A nanobody against an RNA 2',3'-cyclic phosphodiesterase

The starting design is a nanobody modelled against RNA 2',3'-cyclic phosphodiesterase from Polyangiaceae. All structures and binding effects described here are calculated, not measured.

Target sequence: MRVFVAVEPGADQLRKINSFVEKLTPKAPSAKWVDPAGLHVSLAFLGDIAEERLPLVIAAAESASALHRPLTLRLGKGGVFGAGRRPRVLWLEVTGDVDELGAVRRDLEQALAMSTGYVPEMERFEPHLTLARSRDPRGDTALETCAQMLADEDFGEVRVAELVVYQSELTPKGARYTVMARAPLTALLQV

Starting nanobody: QVQLVESGGGLVQPGGSLRLSCAASGSSLDDMKLGWYRQAPGEQRESVASMSFFGRLYYADSVKGRFTISRDNAKNTVALQMNSLKPEDTAVYYCHAREADNFGDQSYWGQGTQVTVSS

Predicted starting complex, target first:
Amino acid sequence: MRVFVAVEPGADQLRKINSFVEKLTPKAPSAKWVDPAGLHVSLAFLGDIAEERLPLVIAAAESASALHRPLTLRLGKGGVFGAGRRPRVLWLEVTGDVDELGAVRRDLEQALAMSTGYVPEMERFEPHLTLARSRDPRGDTALETCAQMLADEDFGEVRVAELVVYQSELTPKGARYTVMARAPLTALLQV
Amino acid sequence: QVQLVESGGGLVQPGGSLRLSCAASGSSLDDMKLGWYRQAPGEQRESVASMSFFGRLYYADSVKGRFTISRDNAKNTVALQMNSLKPEDTAVYYCHAREADNFGDQSYWGQGTQVTVSS
Repeated sequence: MRVFVAVEPGADQLRKINSFVEKLTPKAPSAKWVDPAGLHVSLAFLGDIAEERLPLVIAAAESASALHRPLTLRLGKGGVFGAGRRPRVLWLEVTGDVDELGAVRRDLEQALAMSTGYVPEMERFEPHLTLARSRDPRGDTALETCAQMLADEDFGEVRVAELVVYQSELTPKGARYTVMARAPLTALLQV
Repeated sequence: QVQLVESGGGLVQPGGSLRLSCAASGSSLDDMKLGWYRQAPGEQRESVASMSFFGRLYYADSVKGRFTISRDNAKNTVALQMNSLKPEDTAVYYCHAREADNFGDQSYWGQGTQVTVSS
């Protein structure tokens, strides 16, 4: 089974993002757009694991989440990934408590390494919220136009109170996400 | 779906050079996070070099100045140039690629290629 761990935006932010995405989709008609109900900021990518190992992943997520208080993030500004002028991915910038989110990710990766043999990523944590991907392997210039339309947008604050363990399945209609567990951030002095 | 195939491993003397190559099929590497990892017998797999989604390069301290990660978009390959090789660089080297979030959140590994540095 394919497994990853992420955090979710709130319902208010999802409504605002969805409303704006409806304005963007006609500008990039060939792109694959994410299902707004599935929007997330990924922290760790385990890939294919044996189903019997899922409880180890959940326990690692719970171990990490217990060390941290709830966070506040901010969503806004559009950006793209991809070489040259033909971007492959459209995303939103994530700001706010990103250093603290990075600390959560480091503790999560360490717990996963100990229990599952997960190999932590070397590079600096650069959180983003993916909105669309080009269908063309060479990229889609319409995604740059979408990023420019998002350049000054601010979708507000997101309170992150839990980690989410997802299963991912590739279907003909795109990725399907199933919540396998939610691990609360419980390191408050007053619980 | 996405397959990664490493090549270029082998036996080399200390101070020598090797170039590892990783060919991808099923998707383009130009919007992926790319990495080279290694595993010596009895040790955990470790990250050696990576290229972030934003194109930033990262190296383990043990290989800085000796190893270079690069990408060839026309060939859909990622390479690791390894210079001034030492016996402690002996390991199986793995190619890794990861797609952007929200599209299955997928991670791919190659089969590995053996590098042996011995006099």

Numbering runs sequentially along each chain, without an antibody scheme. The binder's CDR3 loop lies across the target's strands, reaching Phe45, His40, Tyr177 and Arg133. Aspartates in CDR1 meet target Arg88, phenylalanines in CDR2 rest against target Phe81, and the framework touches target Val119 and Met122. Each variant is compared with the baseline, the best design so far.

1. D30N is predicted to be harmless but no improvement. This CDR1 residue trades its salt bridge with target Arg88 for hydrogen bonds involving Arg88 and the Pro137 backbone. Neutral contacts apparently substitute for the charge, and the baseline stays.

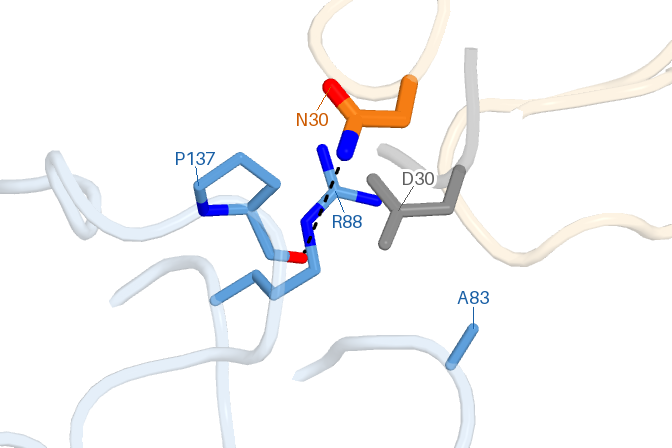
D30N near target Arg88 and Pro137, with the old side chain gray, the new one orange and target residues blue. Only one of the repeated predictions is pictured each time, with dashes for its possible hydrogen bonds; only those that persist from model to model count as bonds in the text.

2. D105R is a large predicted loss. In CDR3, Asp105 sits against target Phe4 and Phe45 and hydrogen-bonds to His40, Ser42 and Tyr177. With arginine, no reliable pose emerges; a long, positive side chain probably cannot replace a carboxylate among these hydrogen-bond donors.

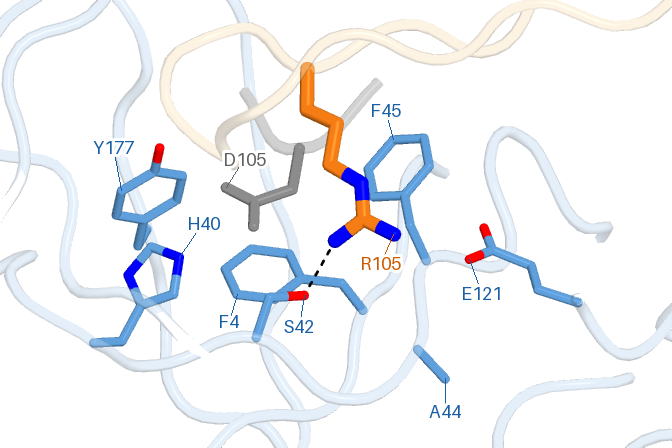
D105R with target Phe4, His40, Ser42, Phe45 and Tyr177.

3. R98E + G104L comes out far behind in the prediction, again without a trustworthy pose. Binder Arg98 normally pairs with target Glu121, which glutamate could repel. Leucine might crowd the spot where the Gly104 backbone bonds to target Ser168 and Tyr177. Either mutation could be responsible.

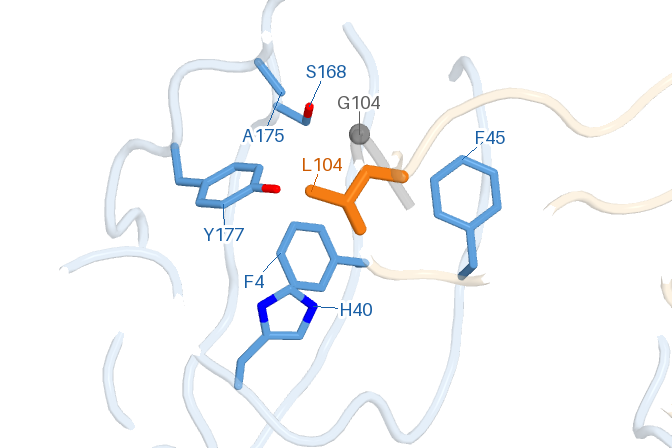
G104L with target Phe4, His40, Ser168 and Tyr177.

4. A100V + D101T is computed to be unfavorable. Valine makes more contact than alanine, reaching target Val89, Thr130 and Arg133, but threonine loses the hydrogen bonds of Asp101 to target Ser42 and Thr130. The pose shifts, and CDR1 salt bridges break, which may outweigh the local gains.

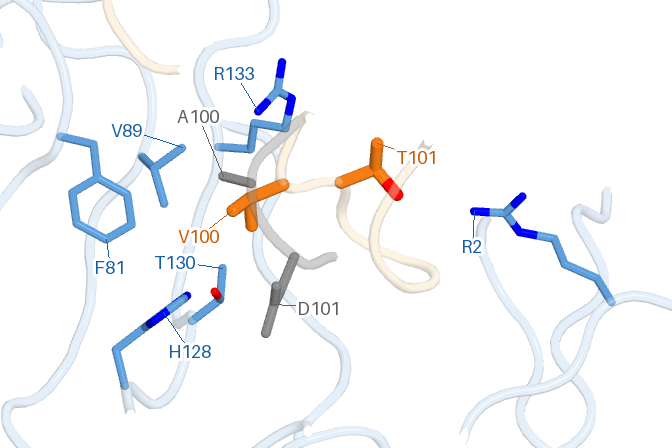
A100V + D101T near target Val89, Thr130 and Arg133, with the old binder laid onto the new pose.

5. D101S + D105E is a predicted gain and becomes the baseline. Serine only grazes target Ser42 and Thr130, where aspartate made hydrogen bonds, while the longer Glu105 keeps its bonds to target His40, Ser42 and Tyr177. Binder Arg56 also loses a like-charge approach to target Arg124. The contacts do not clearly explain the gain or assign it to either mutation.

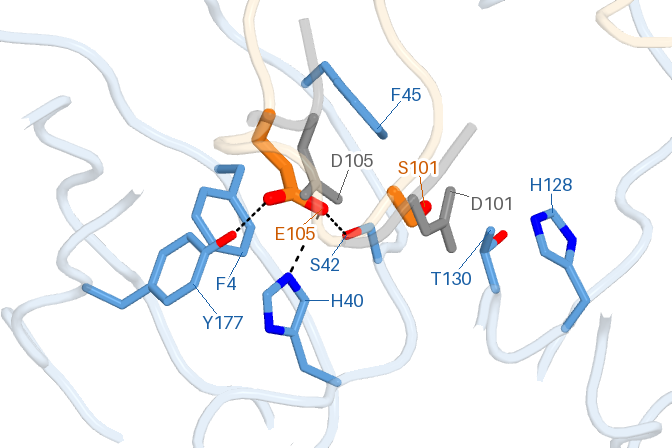
D101S + D105E with target His40, Ser42, Thr130 and Tyr177.

6. D30M comes out level in the prediction and is not kept. Methionine gives up the salt bridge with target Arg88 but lies against that residue and Ala83. As with asparagine, the charge here seems dispensable.

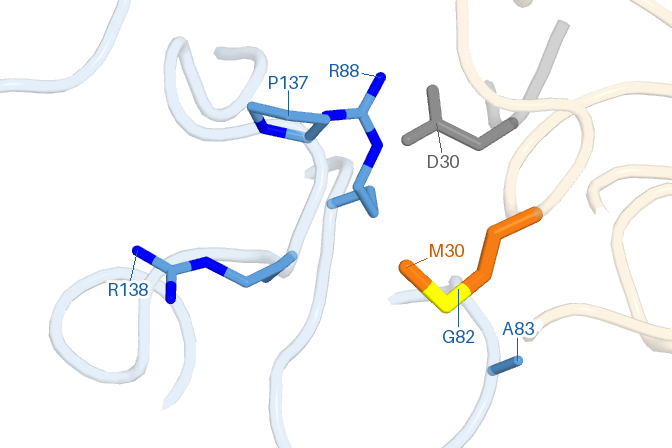
D30M with target Ala83, Arg88 and Pro137.

7. N102I is expected to be a much weaker binder. In CDR3, Asn102 fits against target Val34 and Leu39 and hydrogen-bonds to His40. Isoleucine cannot make those side-chain bonds and contacts Val34, Ala132 and Arg133 instead. Binder Phe103 and Gly104 lose contacts too, suggesting that the branched side chain displaces the loop.

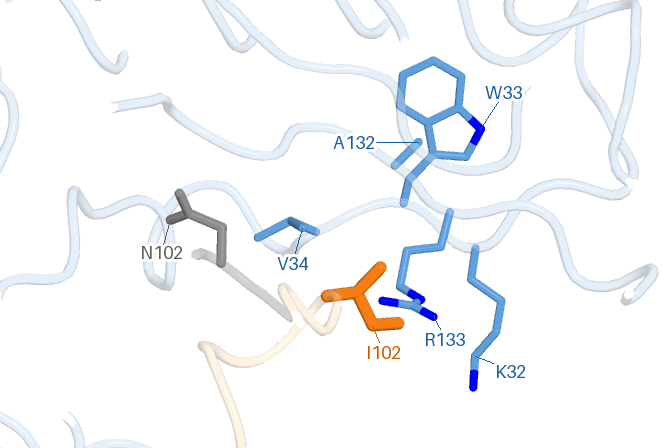
N102I near target Val34, Ala132 and Arg133, with the old binder laid onto the new pose.

8. N102D is predicted to be very harmful. Aspartate gains a salt bridge with target Arg133 but leaves His40, and the binder's Gly104 backbone lets go of target Ser168 and Tyr177. Aspartate and asparagine are similar in size, so the charge may be pulling the loop out of place.

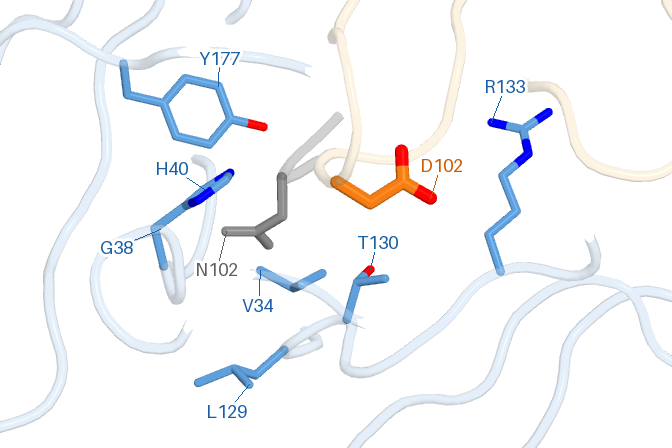
N102D with target Val34, His40, Arg133 and Tyr177.

9. R98N is computed to be strongly unfavorable, and its pose is uncertain. Asparagine is neutral and probably too short to reproduce arginine's contact with target Phe45 and salt bridge with Glu121. Losing the arginine alone could therefore account for variant 3.

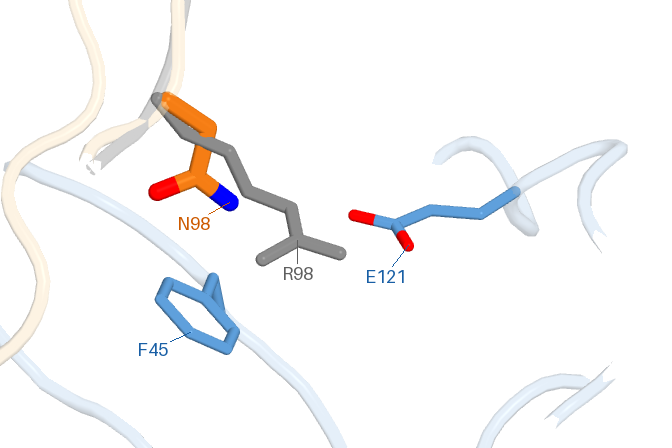
R98N near target Phe45 and Glu121, with the variant laid onto the earlier design's pose.

10. N102G + Q106M comes out ahead in the prediction, and both mutations are carried forward. Glycine gives up the bonds to target His40, but its backbone and that of binder Phe103 now bond to target Tyr177. Methionine retains glutamine's contact with target Leu170 and adds Arg2. Binder Glu105 leaves target His40 and Ser42 for closer contact with Tyr177. A more flexible loop may settle better, although neither mutation is tested alone.

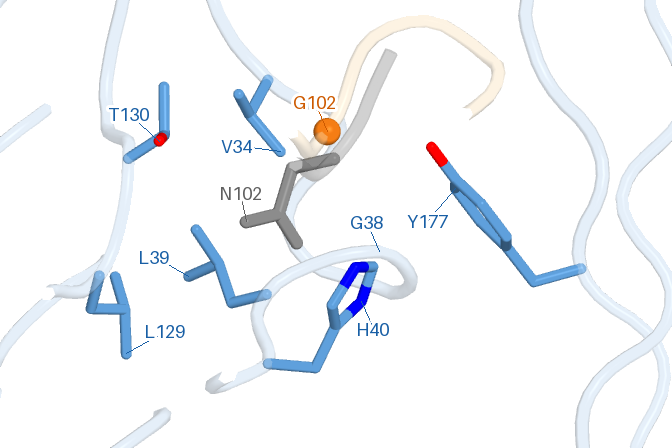
N102G with target Val34, His40 and Tyr177.

11. A100P is expected to be a stronger binder and becomes the baseline. Alanine touches target Val89, whereas the proline ring also reaches Phe81 and Arg133. Proline plausibly fills this largely nonpolar patch while steadying the CDR3 backbone.

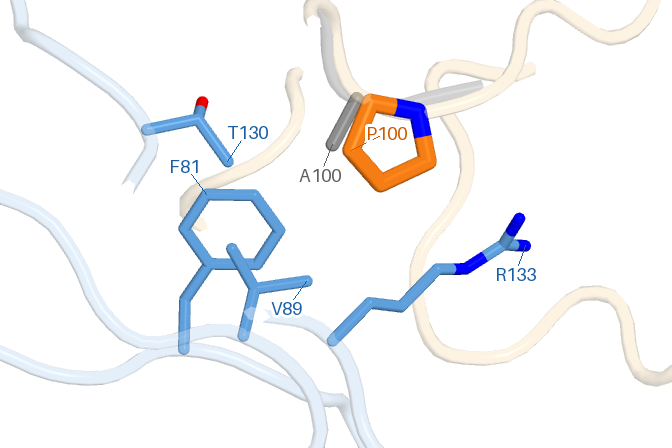
A100P with target Phe81, Val89 and Arg133.

12. E105Y brings a large predicted loss. Tyrosine hydrogen-bonds to target His40 and Ser42, but glutamate's bond to Tyr177 disappears, and binder Pro100 comes away from target Phe81 and Val89. The ring may be too bulky, or the negative charge may matter; new local contacts do not compensate.

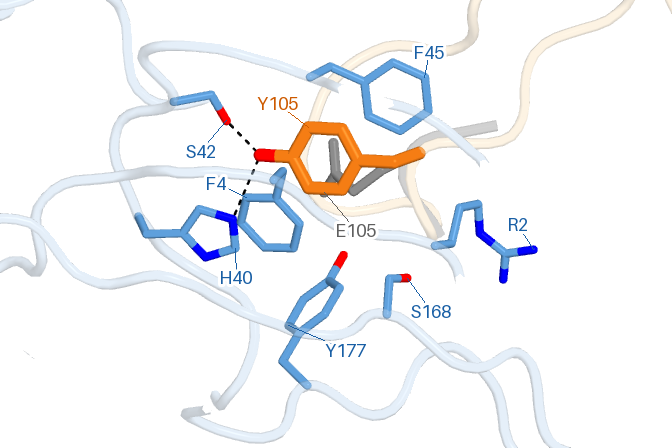
E105Y with target His40, Ser42, Phe45 and Tyr177.

13. G102E is predicted to be severely harmful, leaving no dependable pose. Gly102 meets target Tyr177 through its backbone alone. Like aspartate before it, glutamate introduces a charge that this site seems unable to accommodate, and it needs more room.

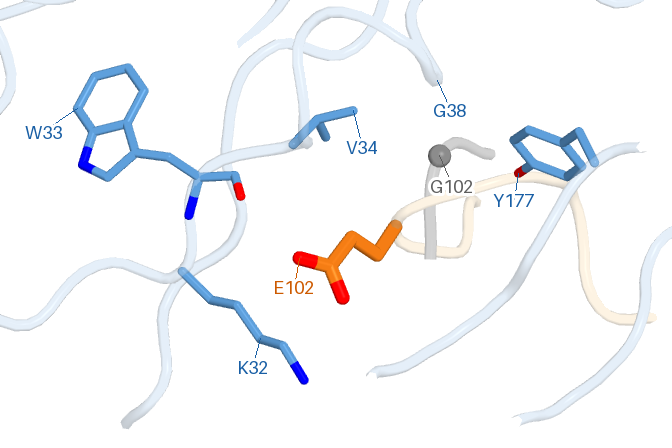
G102E with target Trp33, Val34, Gly38 and Tyr177.

14. F54L + E105S falls far behind in the prediction. In CDR2, leucine keeps target Phe81 and Glu126 but loses phenylalanine's contacts with Trp91 and His128. Ser105 retains only target Phe45, without the hydrogen bond to Tyr177. Both side chains appear too short, but their effects cannot be separated.

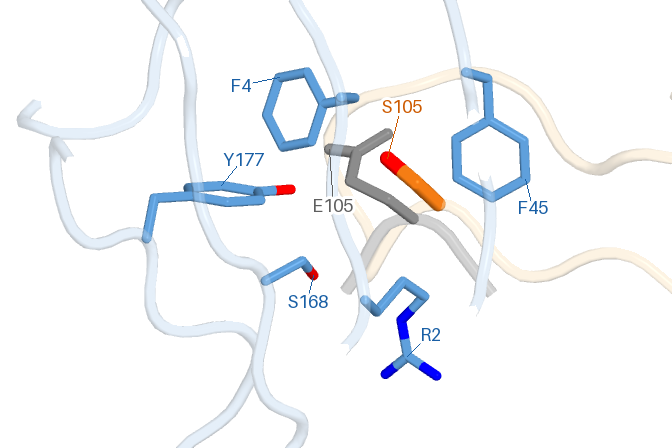
E105S with target Phe4, Phe45, Ser168 and Tyr177.

15. D31V is a predicted loss. In CDR1, Asp31 forms salt bridges with target Arg88 and Arg133 and touches Val89; valine merely rests against Arg88. Unlike the binder's neighboring Asp30, this position seems to need its charge.

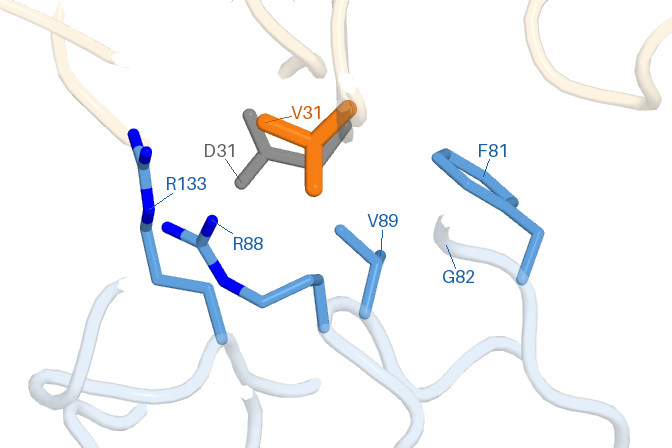
D31V with target Arg88, Val89 and Arg133.

16. D30S + F103E is computed to be highly unfavorable. Serine loses target Arg88 but stays beside Ala83. Glu103 gains a salt bridge with target Lys32 while giving up the ring's contacts with Trp33, Val34 and Ala132. Since binder position 30 tolerates other mutations, losing this hydrophobic contact is the likelier cause, though it is not isolated.

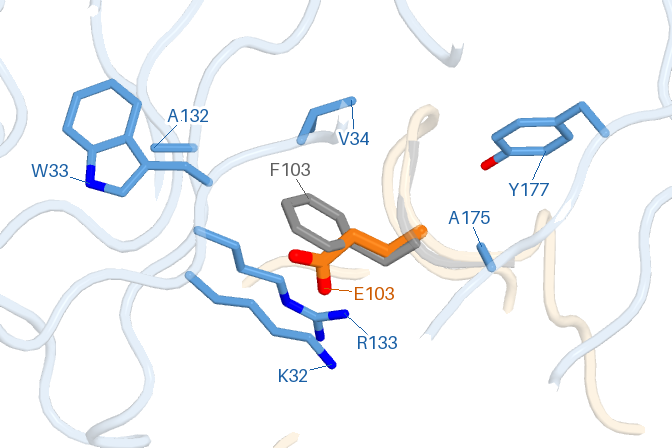
F103E with target Lys32, Trp33, Val34 and Ala132.

17. S52T + P100I is expected to be a weaker binder. In CDR2, threonine presses against target Glu123, which serine only skims. Ile100 keeps target Phe81 but exchanges Val89 and Arg133 for His128 and Thr130. Proline's shape may matter more than hydrophobic bulk, though threonine could share the blame.

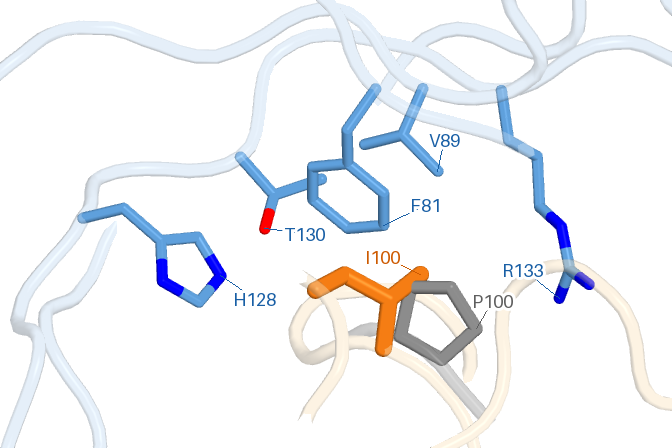
P100I with target Phe81, Val89, His128, Thr130 and Arg133.

18. F103Y + G104Y is a large predicted loss. Tyr103 no longer touches target Trp33 or Ala132. Tyr104 reaches target Lys32 and Leu170 but loses glycine's backbone bonds to Ser168 and Tyr177. Added bulk may lift the loop from the strands; either mutation could contribute.

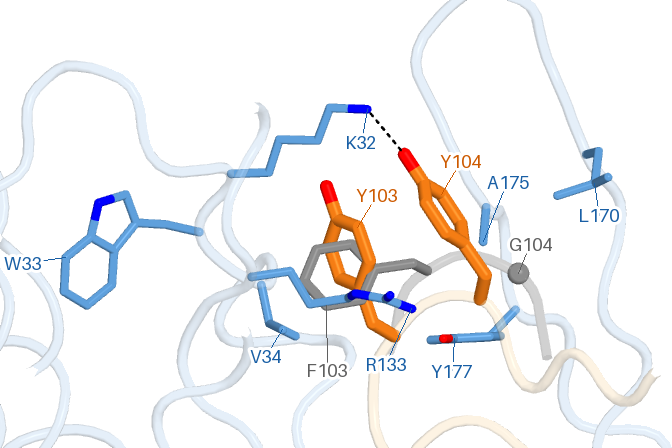
F103Y + G104Y with target Lys32, Trp33, Leu170 and Tyr177.

The best design is variant 11, which carries A100P + D101S + N102G + D105E + Q106M. It comes out far ahead of the start in the prediction, and its interface is modelled with confidence.

Final nanobody: QVQLVESGGGLVQPGGSLRLSCAASGSSLDDMKLGWYRQAPGEQRESVASMSFFGRLYYADSVKGRFTISRDNAKNTVALQMNSLKPEDTAVYYCHAREPSGFGEMSYWGQGTQVTVSS

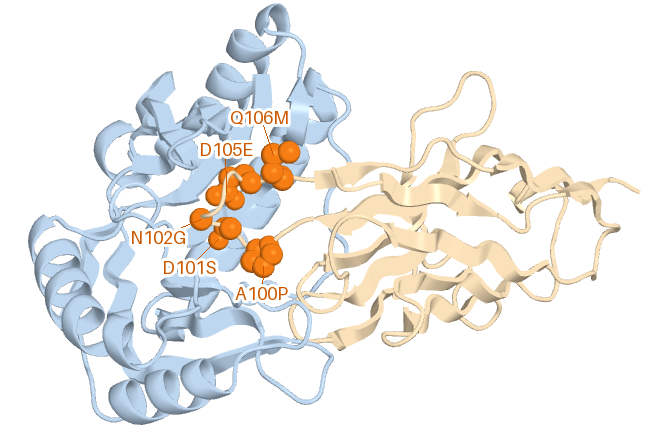
The final complex, with the target pale blue, the binder pale orange and side chains that differ from the start as orange spheres.

The predictions favor a binder whose CDR3 lies close against the target's strands. Binder Arg98 supplies a long, positive side chain for target Phe45 and Glu121, and Pro100 fits between target Phe81, Val89 and Arg133. An acidic residue at binder position 105 suits the site around target Tyr177. Mostly on evidence from paired mutations, the predictions also favor glycines at 102 and 104, whose backbones bond to that tyrosine, and Phe103 against target Trp33, Val34 and Ala132. Ser101 and Met106 belong to favorable pairs, but their own contributions are unknown.

Outside CDR3, the predictions favor binder Asp31 between target Arg88 and Arg133, and probably Phe54 against target Phe81 and Trp91, while position 30 is permissive. They disfavor acidic or branched side chains at binder position 102, arginine or tyrosine at 105, and probably bulk at 104. A new salt bridge or hydrogen bond is not predicted to pay off when the rest of the loop loses its fit.